Shaping a minibinder for a long-chain-fatty-acid--CoA ligase

A surface that mixes oily and polar groups asks two things of a binder: cover the hydrocarbon closely, and find partners for the polar atoms that lose their water. This site on a long-chain-fatty-acid--CoA ligase from Neoptera is such a surface, built mostly from loops and helices.

The target sequence: MDEYGYIYFKDRTGDTFRWKGENVSTAEVESVIINVIGLKDVAVYGVQVPDQEGRAGMAAIADPNNTLDIKSLANGLEKTLPSYARPIFIRVLEKMDITGTFKIKKIELQEDGFDPSKIKDKLYVRSGKEYVPLTSQLYQDILKGAIKI

The starting minibinder, 94 residues long: QHWNEYPFRLRLDKNGQLVSYRVGGVERTAVEAKDTREVRVRLFLSDDGTARVEVGGKSLEVPSPESSLDLSDPNEVTHYALAARRIARYLLSQ

Folding the sequences together gives this model.
């Protein structure tokens, strides 16, 4: 039996998370990303960052053909979203897991956070107006507060 | 009971990624690709909170709070096309 019983096609209200005192609509951010990068599966969610209030935005993008232009994504987000709504982290992977109701499964993505030791996919972090690779050193710098996000 | 039908024509590449879609006069192409195939997915939305999806003689039903798709909202249509792709790949794998 499919325990989820949820509507497959998401209603127009979607989920939210808080970042820097603002509510961020996951559906709104997903729509913007899709408009910038094309017809790819995208999941937007909040991840915990130690010693930060709320959750930092993160986007997982399925890009099995390796066609994602990360610079174009950064530019498109700058033009269309306020700074608090722009994903801090990007994860680029081969494919998304789906639930029994065919929604993109976000719980494992959320549990992985932005930790490059747990995640073998490409990871990026926002630096100014661009996304740069999220190295293990940069990850440690973020955890200890040496870099502001 | 009243069903609103939305016949999607999805074009998929060899990896099953959505290259383009067409539904009710709305269309979008993300990228040109070789070795693509067309998959026809029929979406039915009902006033009674049911969505039904048919492809290749197979179907499934799920609850749906929406009885219609707003074809004038390109973001909504694209989300439905991506969802239709996910369902179609599942049904065709059965």
């Amino acid at each position: 039996m499919d325990e989820y019983g949820y509507i497959y096609f998401k209603d127009r209200t979607g989920d939210t998370f808080r970042w820097k005192g603002e509510n961020v609509s996951t559906a709104e951010v997903e729509s913007v990303i899709i408009n910038v990068i094309g017809l790819k599966d995208v999941a937007v969610y909040g991840v915990q960052v130690p010693d930060q209030e709320g959750r930092a935005g993160m986007a997982a993008i399925a890009d099995p053909n390796n066609t994602l232009d990360i610079k174009s994504l950064a530019n498109g987000l700058e033009k269309t979203l306020p700074s608090y709504a722009r994903p801090i982290f990007i994860r680029v992977l081969e494919k998304m897991d789906i639930t029994g109701t065919f929604k993109i499964k976000k719980i494992e993505l959320q549990e992985d956070g932005f930790d490059p030791s747990k995640i073998k996919d490409k990871l990026y972090v926002r630096s100014g107006k661009e996304y740069v690779p999220l190295t293990s050193q940069l990850y440690q710098d973020i955890l200890k507060g040496a870099i502001k996000i | 009971q009243h069903w609103n039908e939305y016949p999607f024509r999805l074009r998929l590449d060899k990896n099953g990624q959505l290259v383009s879609y067409r539904v009710g006069g709305v269309e979008r192409t993300a990228v040109e690709a070789k070795d693509t195939r067309e998959v026809r997915v029929r979406l039915f939305l009902s006033d009674d909170g049911t969505a039904r999806v048919e492809v290749g003689g197979k179907s499934l039903e799920v609850p749906s709070p929406e009885s219609s798709l707003d074809l004038s909202d390109p973001n909504e249509v694209t989300h439905y096309a991506l969802a239709a792709r996910r369902i179609a790949r599942y049904l065709l794998s059965q």

The target's loops present hydrophobic Leu39 and Phe102 and acidic Asp41, while a helix offers Ser31 and Asn35. Nothing here is measured in a lab; every structure and outcome is a computer prediction. Each mutant is made from, and compared with, the best design so far, called the template. All swaps are in the binder.

We begin with Ile87Leu, in the binder's helix, where isoleucine rests against target Phe102. The predicted effect is that binding gets much weaker. The mutant cannot be placed reliably on the target. Leucine is just as large but branches farther from the backbone, so shape may matter here.

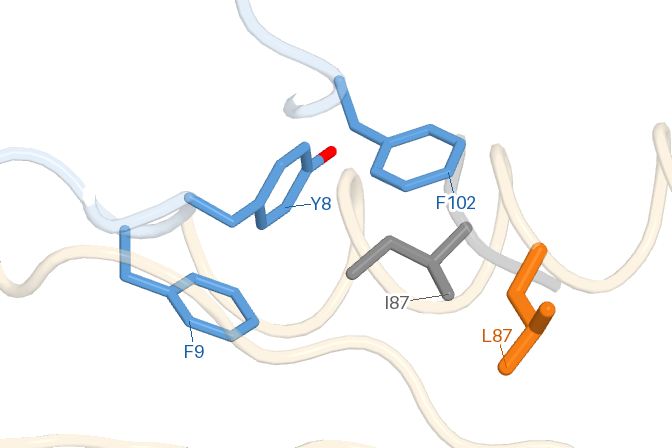
Ile87Leu laid onto the template's pose, with the old side chain gray, the new one orange, and target Tyr8, Phe9 and Phe102 blue. Here and below, any dashes link polar atoms that lie close in one sampled model; the discussion ignores those that don't recur across predictions.

Leu82His changes a helix residue that lies against target Leu39 and Lys40. Introduce it and what you get is a steep decline in predicted binding. No dependable pose emerges. A polar imidazole is probably a poor cover for a leucine and the hydrocarbon stem of a lysine.

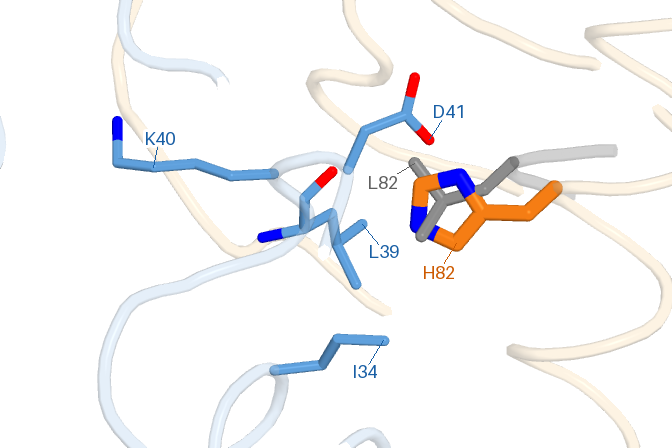
Leu82His with target Ile34, Leu39, Lys40 and Asp41.

Leu60Met/Ala83Leu alters a strand 6 leucine touching target Phe102 and a helix alanine touching target Phe9. For this mutant, the modelled association is strongly disfavored relative to the template. Its placement is uncertain, and with both swaps made together we cannot yet blame either.

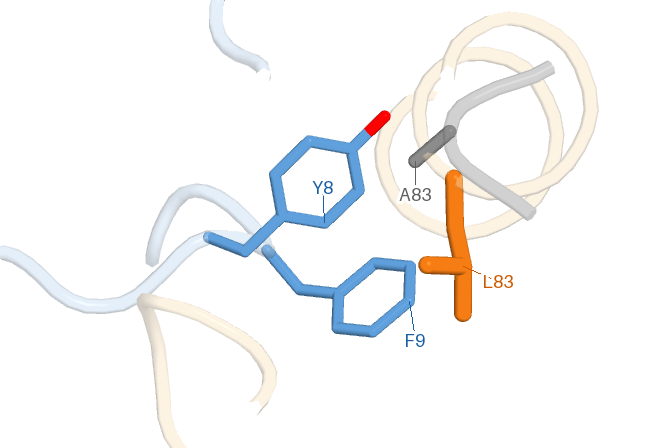
Ala83Leu laid onto the template's pose, near target Tyr8 and Phe9.

Ala30Ser adds a hydroxyl to a loop residue that sits against target Leu39. The expected effect is that binding gets stronger, and this mutant becomes the template. Serine touches the same leucine, so the contacts do not explain the gain. A small polar side chain may simply suit this loop.

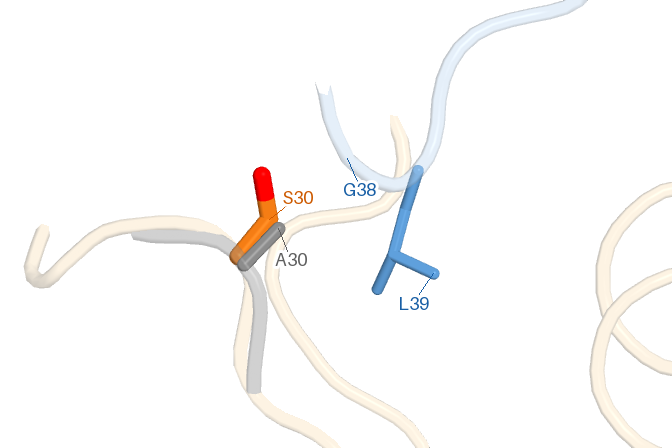
Ala30Ser beside target Gly38 and Leu39.

In Leu60Phe/Ala83Glu, the old leucine touches target Phe102, while the alanine has no consistent partner in this template. Introduce the pair and predicted binding declines, so neither is kept. Binder Phe60 still meets target Phe102, and binder Glu83 and Val62 now meet target Phe9. Holding a carboxylate against a nonpolar ring could be costly, but so could the extra bulk at position 60.

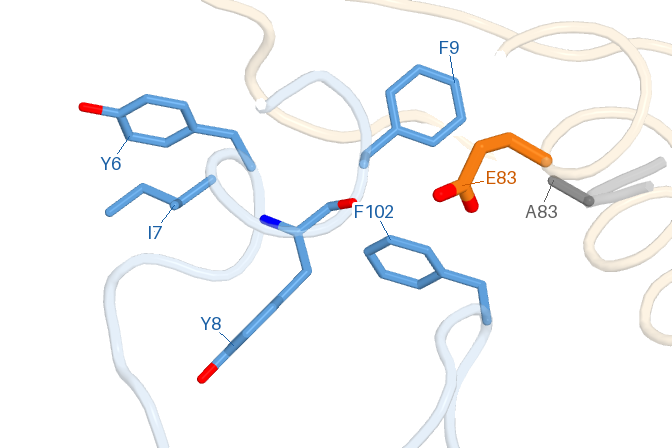
Ala83Glu with target Tyr6, Ile7, Tyr8, Phe9 and Phe102.

Ala83Leu alone enlarges that same unpartnered helix alanine. The computed association is favored over the template, and the swap is carried forward with Ser30. Leu83 reaches target Phe102, plausibly burying more of its ring. This casts suspicion on Leu60Met in the earlier pair, although that mutant also lacked Ser30.

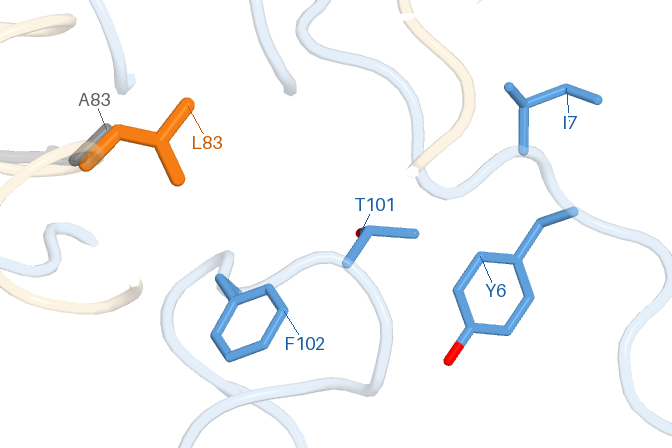
Ala83Leu with target Tyr6, Ile7, Thr101 and Phe102.

Arg86Lys changes a helix arginine that forms a salt bridge with target Asp41 and a hydrogen bond to the backbone of target Phe102. Binding is expected to get much weaker, and arginine stays. Lysine keeps the salt bridge but loses the hydrogen bond. Binder Leu83 also trades target Phe102 for Tyr8, and binder Leu43 meets target Phe9. Charge alone seems insufficient: the broad guanidinium group can probably tie two target loops together where a single amine cannot.

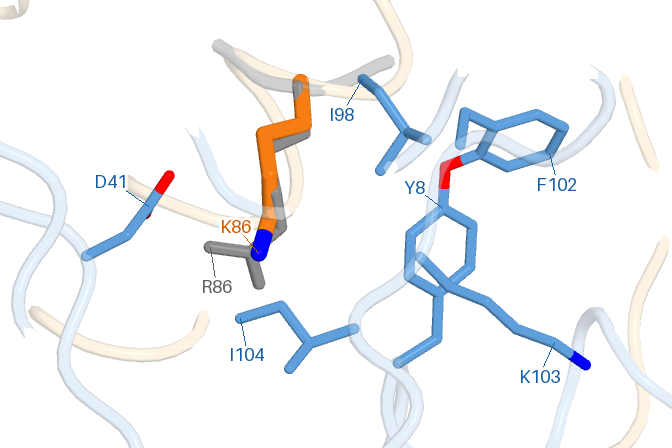
Arg86Lys among target Tyr8, Asp41, Ile98 and Phe102.

Tyr21Phe removes the hydroxyl from a strand 2 ring that leans on target Leu39. Make this swap and you get a large drop in predicted binding, so the template stands. The mutant has no trustworthy pose. Since the tyrosine shows no hydrogen bond to the target, its contacts leave the loss unexplained.

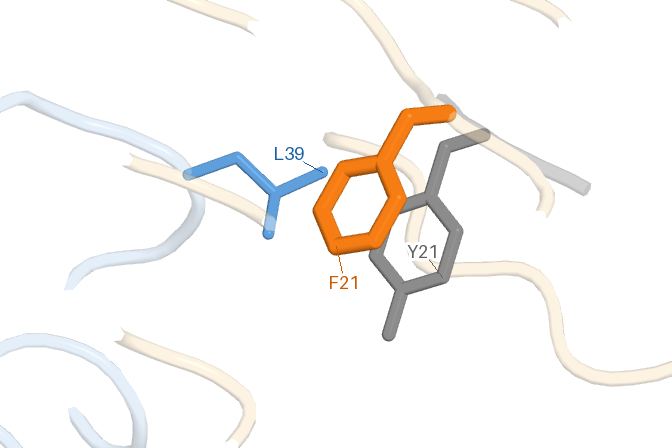
Tyr21Phe laid onto the template's pose, beside target Leu39.

Glu66Arg reverses the charge of a loop residue with no lasting hold on the target. The modelled association is on par with the template, which is retained. Arg66 lies near the like charge of target Arg12, and binder Val62 gains target Thr101. Binder Arg28 shifts its hydrogen bond to the backbone of target Asn35, while binder Ser30 and Asn75 lose theirs to the target's Leu39 backbone and Asn35, respectively. Gains and losses may roughly cancel.

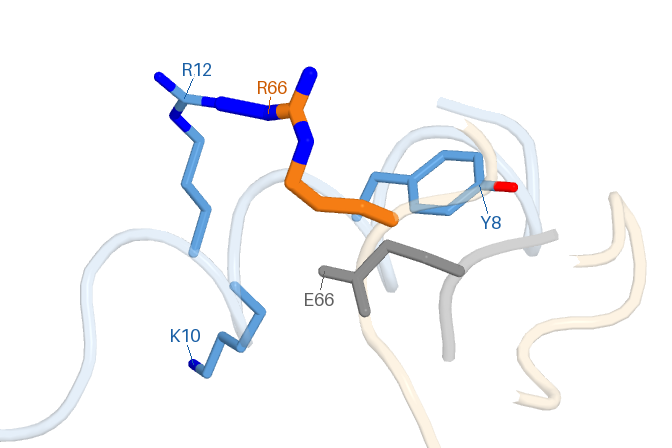
Glu66Arg with target Tyr8, Lys10 and Arg12.

Thr78Tyr puts a large ring on the helix, where threonine only grazes target Ile34 and Leu39. The predicted effect is that binding gets weaker, and the swap is dropped. Tyrosine presses on both residues and hydrogen bonds to the backbone of target Lys40, and binder Val62 and Arg86 gain packing. However, binder Asn75 loses its bond to target Asn35, and binder Leu82 leaves target Lys40. The ring perhaps makes its contacts by displacing more useful ones.

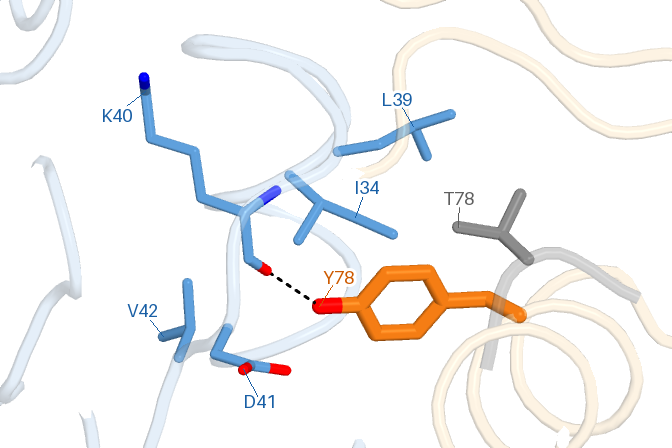
Thr78Tyr with target Ile34, Leu39, Lys40 and Asp41.

Val31Arg/Glu76Gln changes a loop valine and a helix glutamate, neither in regular contact with the target. Introduce both and what you get is an improvement in predicted binding, so both join the template. Arg31 brushes target Asn65 and Thr67, while Gln76 remains unpartnered. Binder Val62 gains target Thr101, and binder Ser30 loses its bond to the backbone of target Leu39. The more positive net charge might help, but neither swap can take the credit alone.

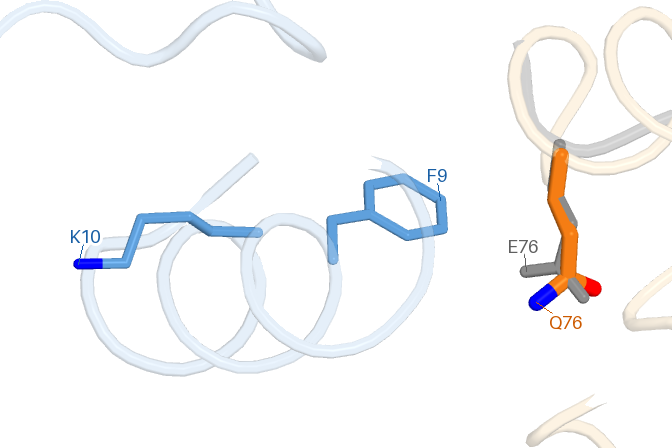
Glu76Gln with target Phe9 and Lys10.

Leu18Tyr/Asn75Glu replaces a loop leucine lying on target Leu39 and a helix asparagine that touches target Ser31 and hydrogen bonds to target Asn35. The predicted association is heavily disfavored, and the template is unchanged. No clear binding arrangement is found. Crowding by the ring or an acid near target Glu28 could each be responsible.

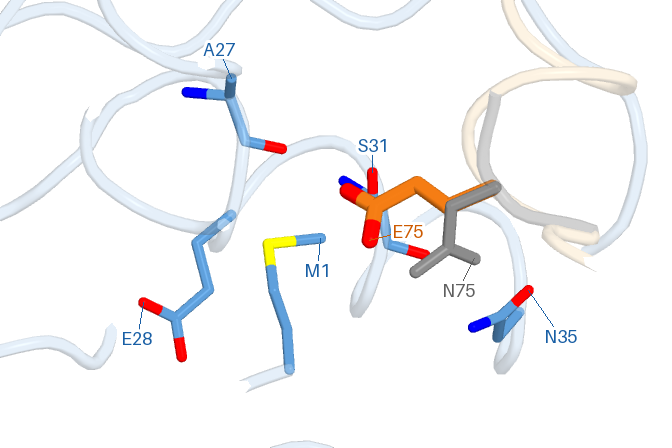
Asn75Glu laid onto the template's pose, near target Glu28, Ser31 and Asn35.

Pro74Leu falls early in the helix, at a residue that makes no stable contact with the target. Binding is predicted to get far weaker, so proline stays. The complex is too uncertain for contacts to be read. Proline restricts the backbone and often helps start a helix, so the damage may lie in the binder's own structure.

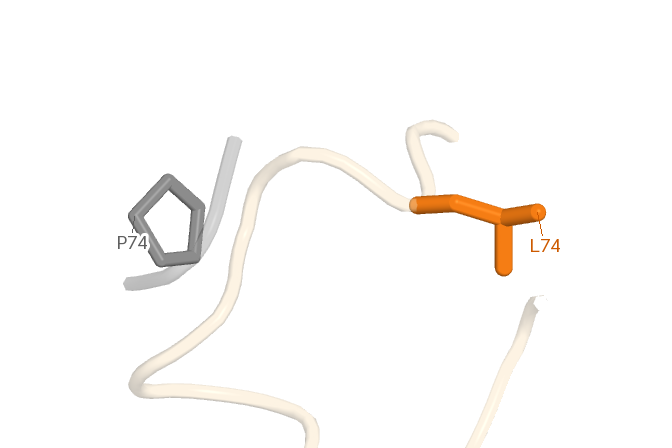
Pro74Leu laid onto the template's pose, with no target residue near enough to draw.

Tyr21Phe returns, now on the template carrying Arg31 and Gln76, where the tyrosine still lies on target Leu39. Introduce it here and you get essentially no shift in predicted binding, and it is not adopted. Phenylalanine keeps the contact, and binder Leu82 also reaches target Leu39. The ring appears sufficient in this setting. The earlier loss may reflect a less tolerant template, or variability in the prediction.

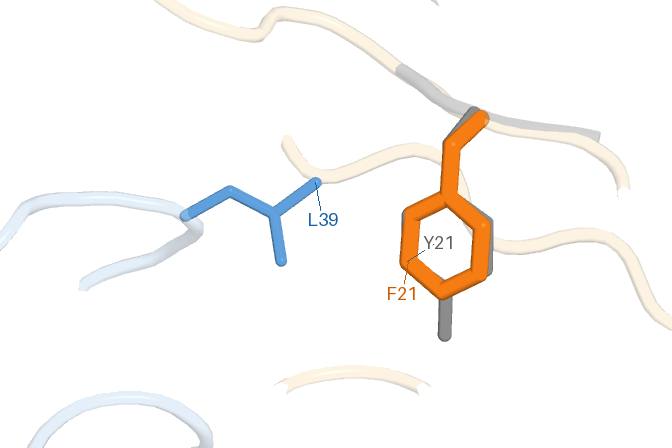
Tyr21Phe next to target Leu39.

His79Arg changes a helix histidine that hydrogen bonds to target Ser31 in the starting design but has no persistent partner in the template. For this mutant, the computed association is favored, and the swap is kept. Arg79 only skims target Ser31, which hardly explains the gain. Its reach or positive charge may suit this polar part of the surface.

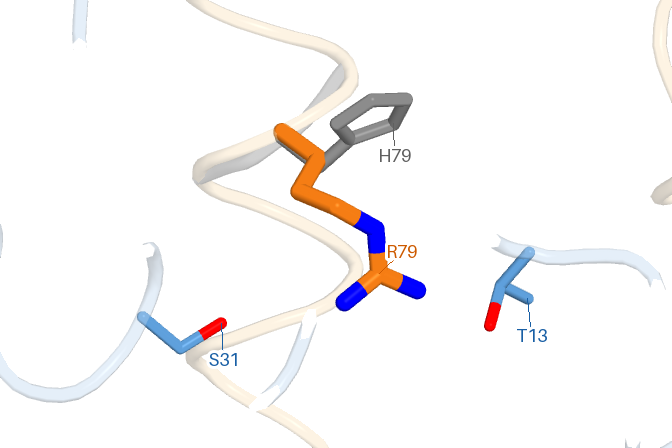
His79Arg with target Thr13 and Ser31.

The best design overall therefore carries Ala30Ser/Val31Arg/Glu76Gln/His79Arg/Ala83Leu. It is predicted to bind far better than the start, and its interface is modelled with confidence.

Its sequence: QHWNEYPFRLRLDKNGQLVSYRVGGVERTSREAKDTREVRVRLFLSDDGTARVEVGGKSLEVPSPESSLDLSDPNQVTRYALLARRIARYLLSQ

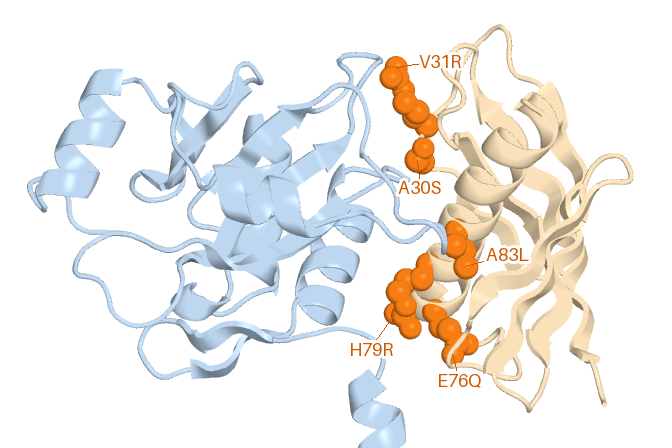
The whole final complex, with the target pale blue, the binder pale orange and the side chains that differ from the start as orange spheres.

The predictions favor a binder that covers both hydrophobic centers of this site. Target Phe102 is surrounded by binder Leu60, Val62, Leu83, Ile87 and Tyr90, with leucine preferred to alanine at 83 and isoleucine to leucine at 87. Target Leu39 is covered by binder Leu18, Arg28, a small serine at 30 and an aromatic ring at 21, where tyrosine is the safer choice. Nearby, nonpolar binder Leu82 lies along target Lys40.

Among the polar contacts, the clearest preference is for binder Arg86, which links target Asp41 to the Phe102 backbone. The final model also pairs binder Arg85 with target Asp41, binder Arg28 and Asn75 with target Asn35, and binder Asp13 and Asn15 with target Asn65, though none of these is tested alone. At the margins, the predictions favor binder Arg79, and Arg31 together with Gln76. They disfavor histidine at 82, lysine at 86, bulky tyrosine at 78 and leucine in place of Pro74, as well as the paired swaps involving Leu60 or Leu18 and Asn75. Overall, they favor preserving the close-fitting side chains and building on positions that are small or only loosely engaged.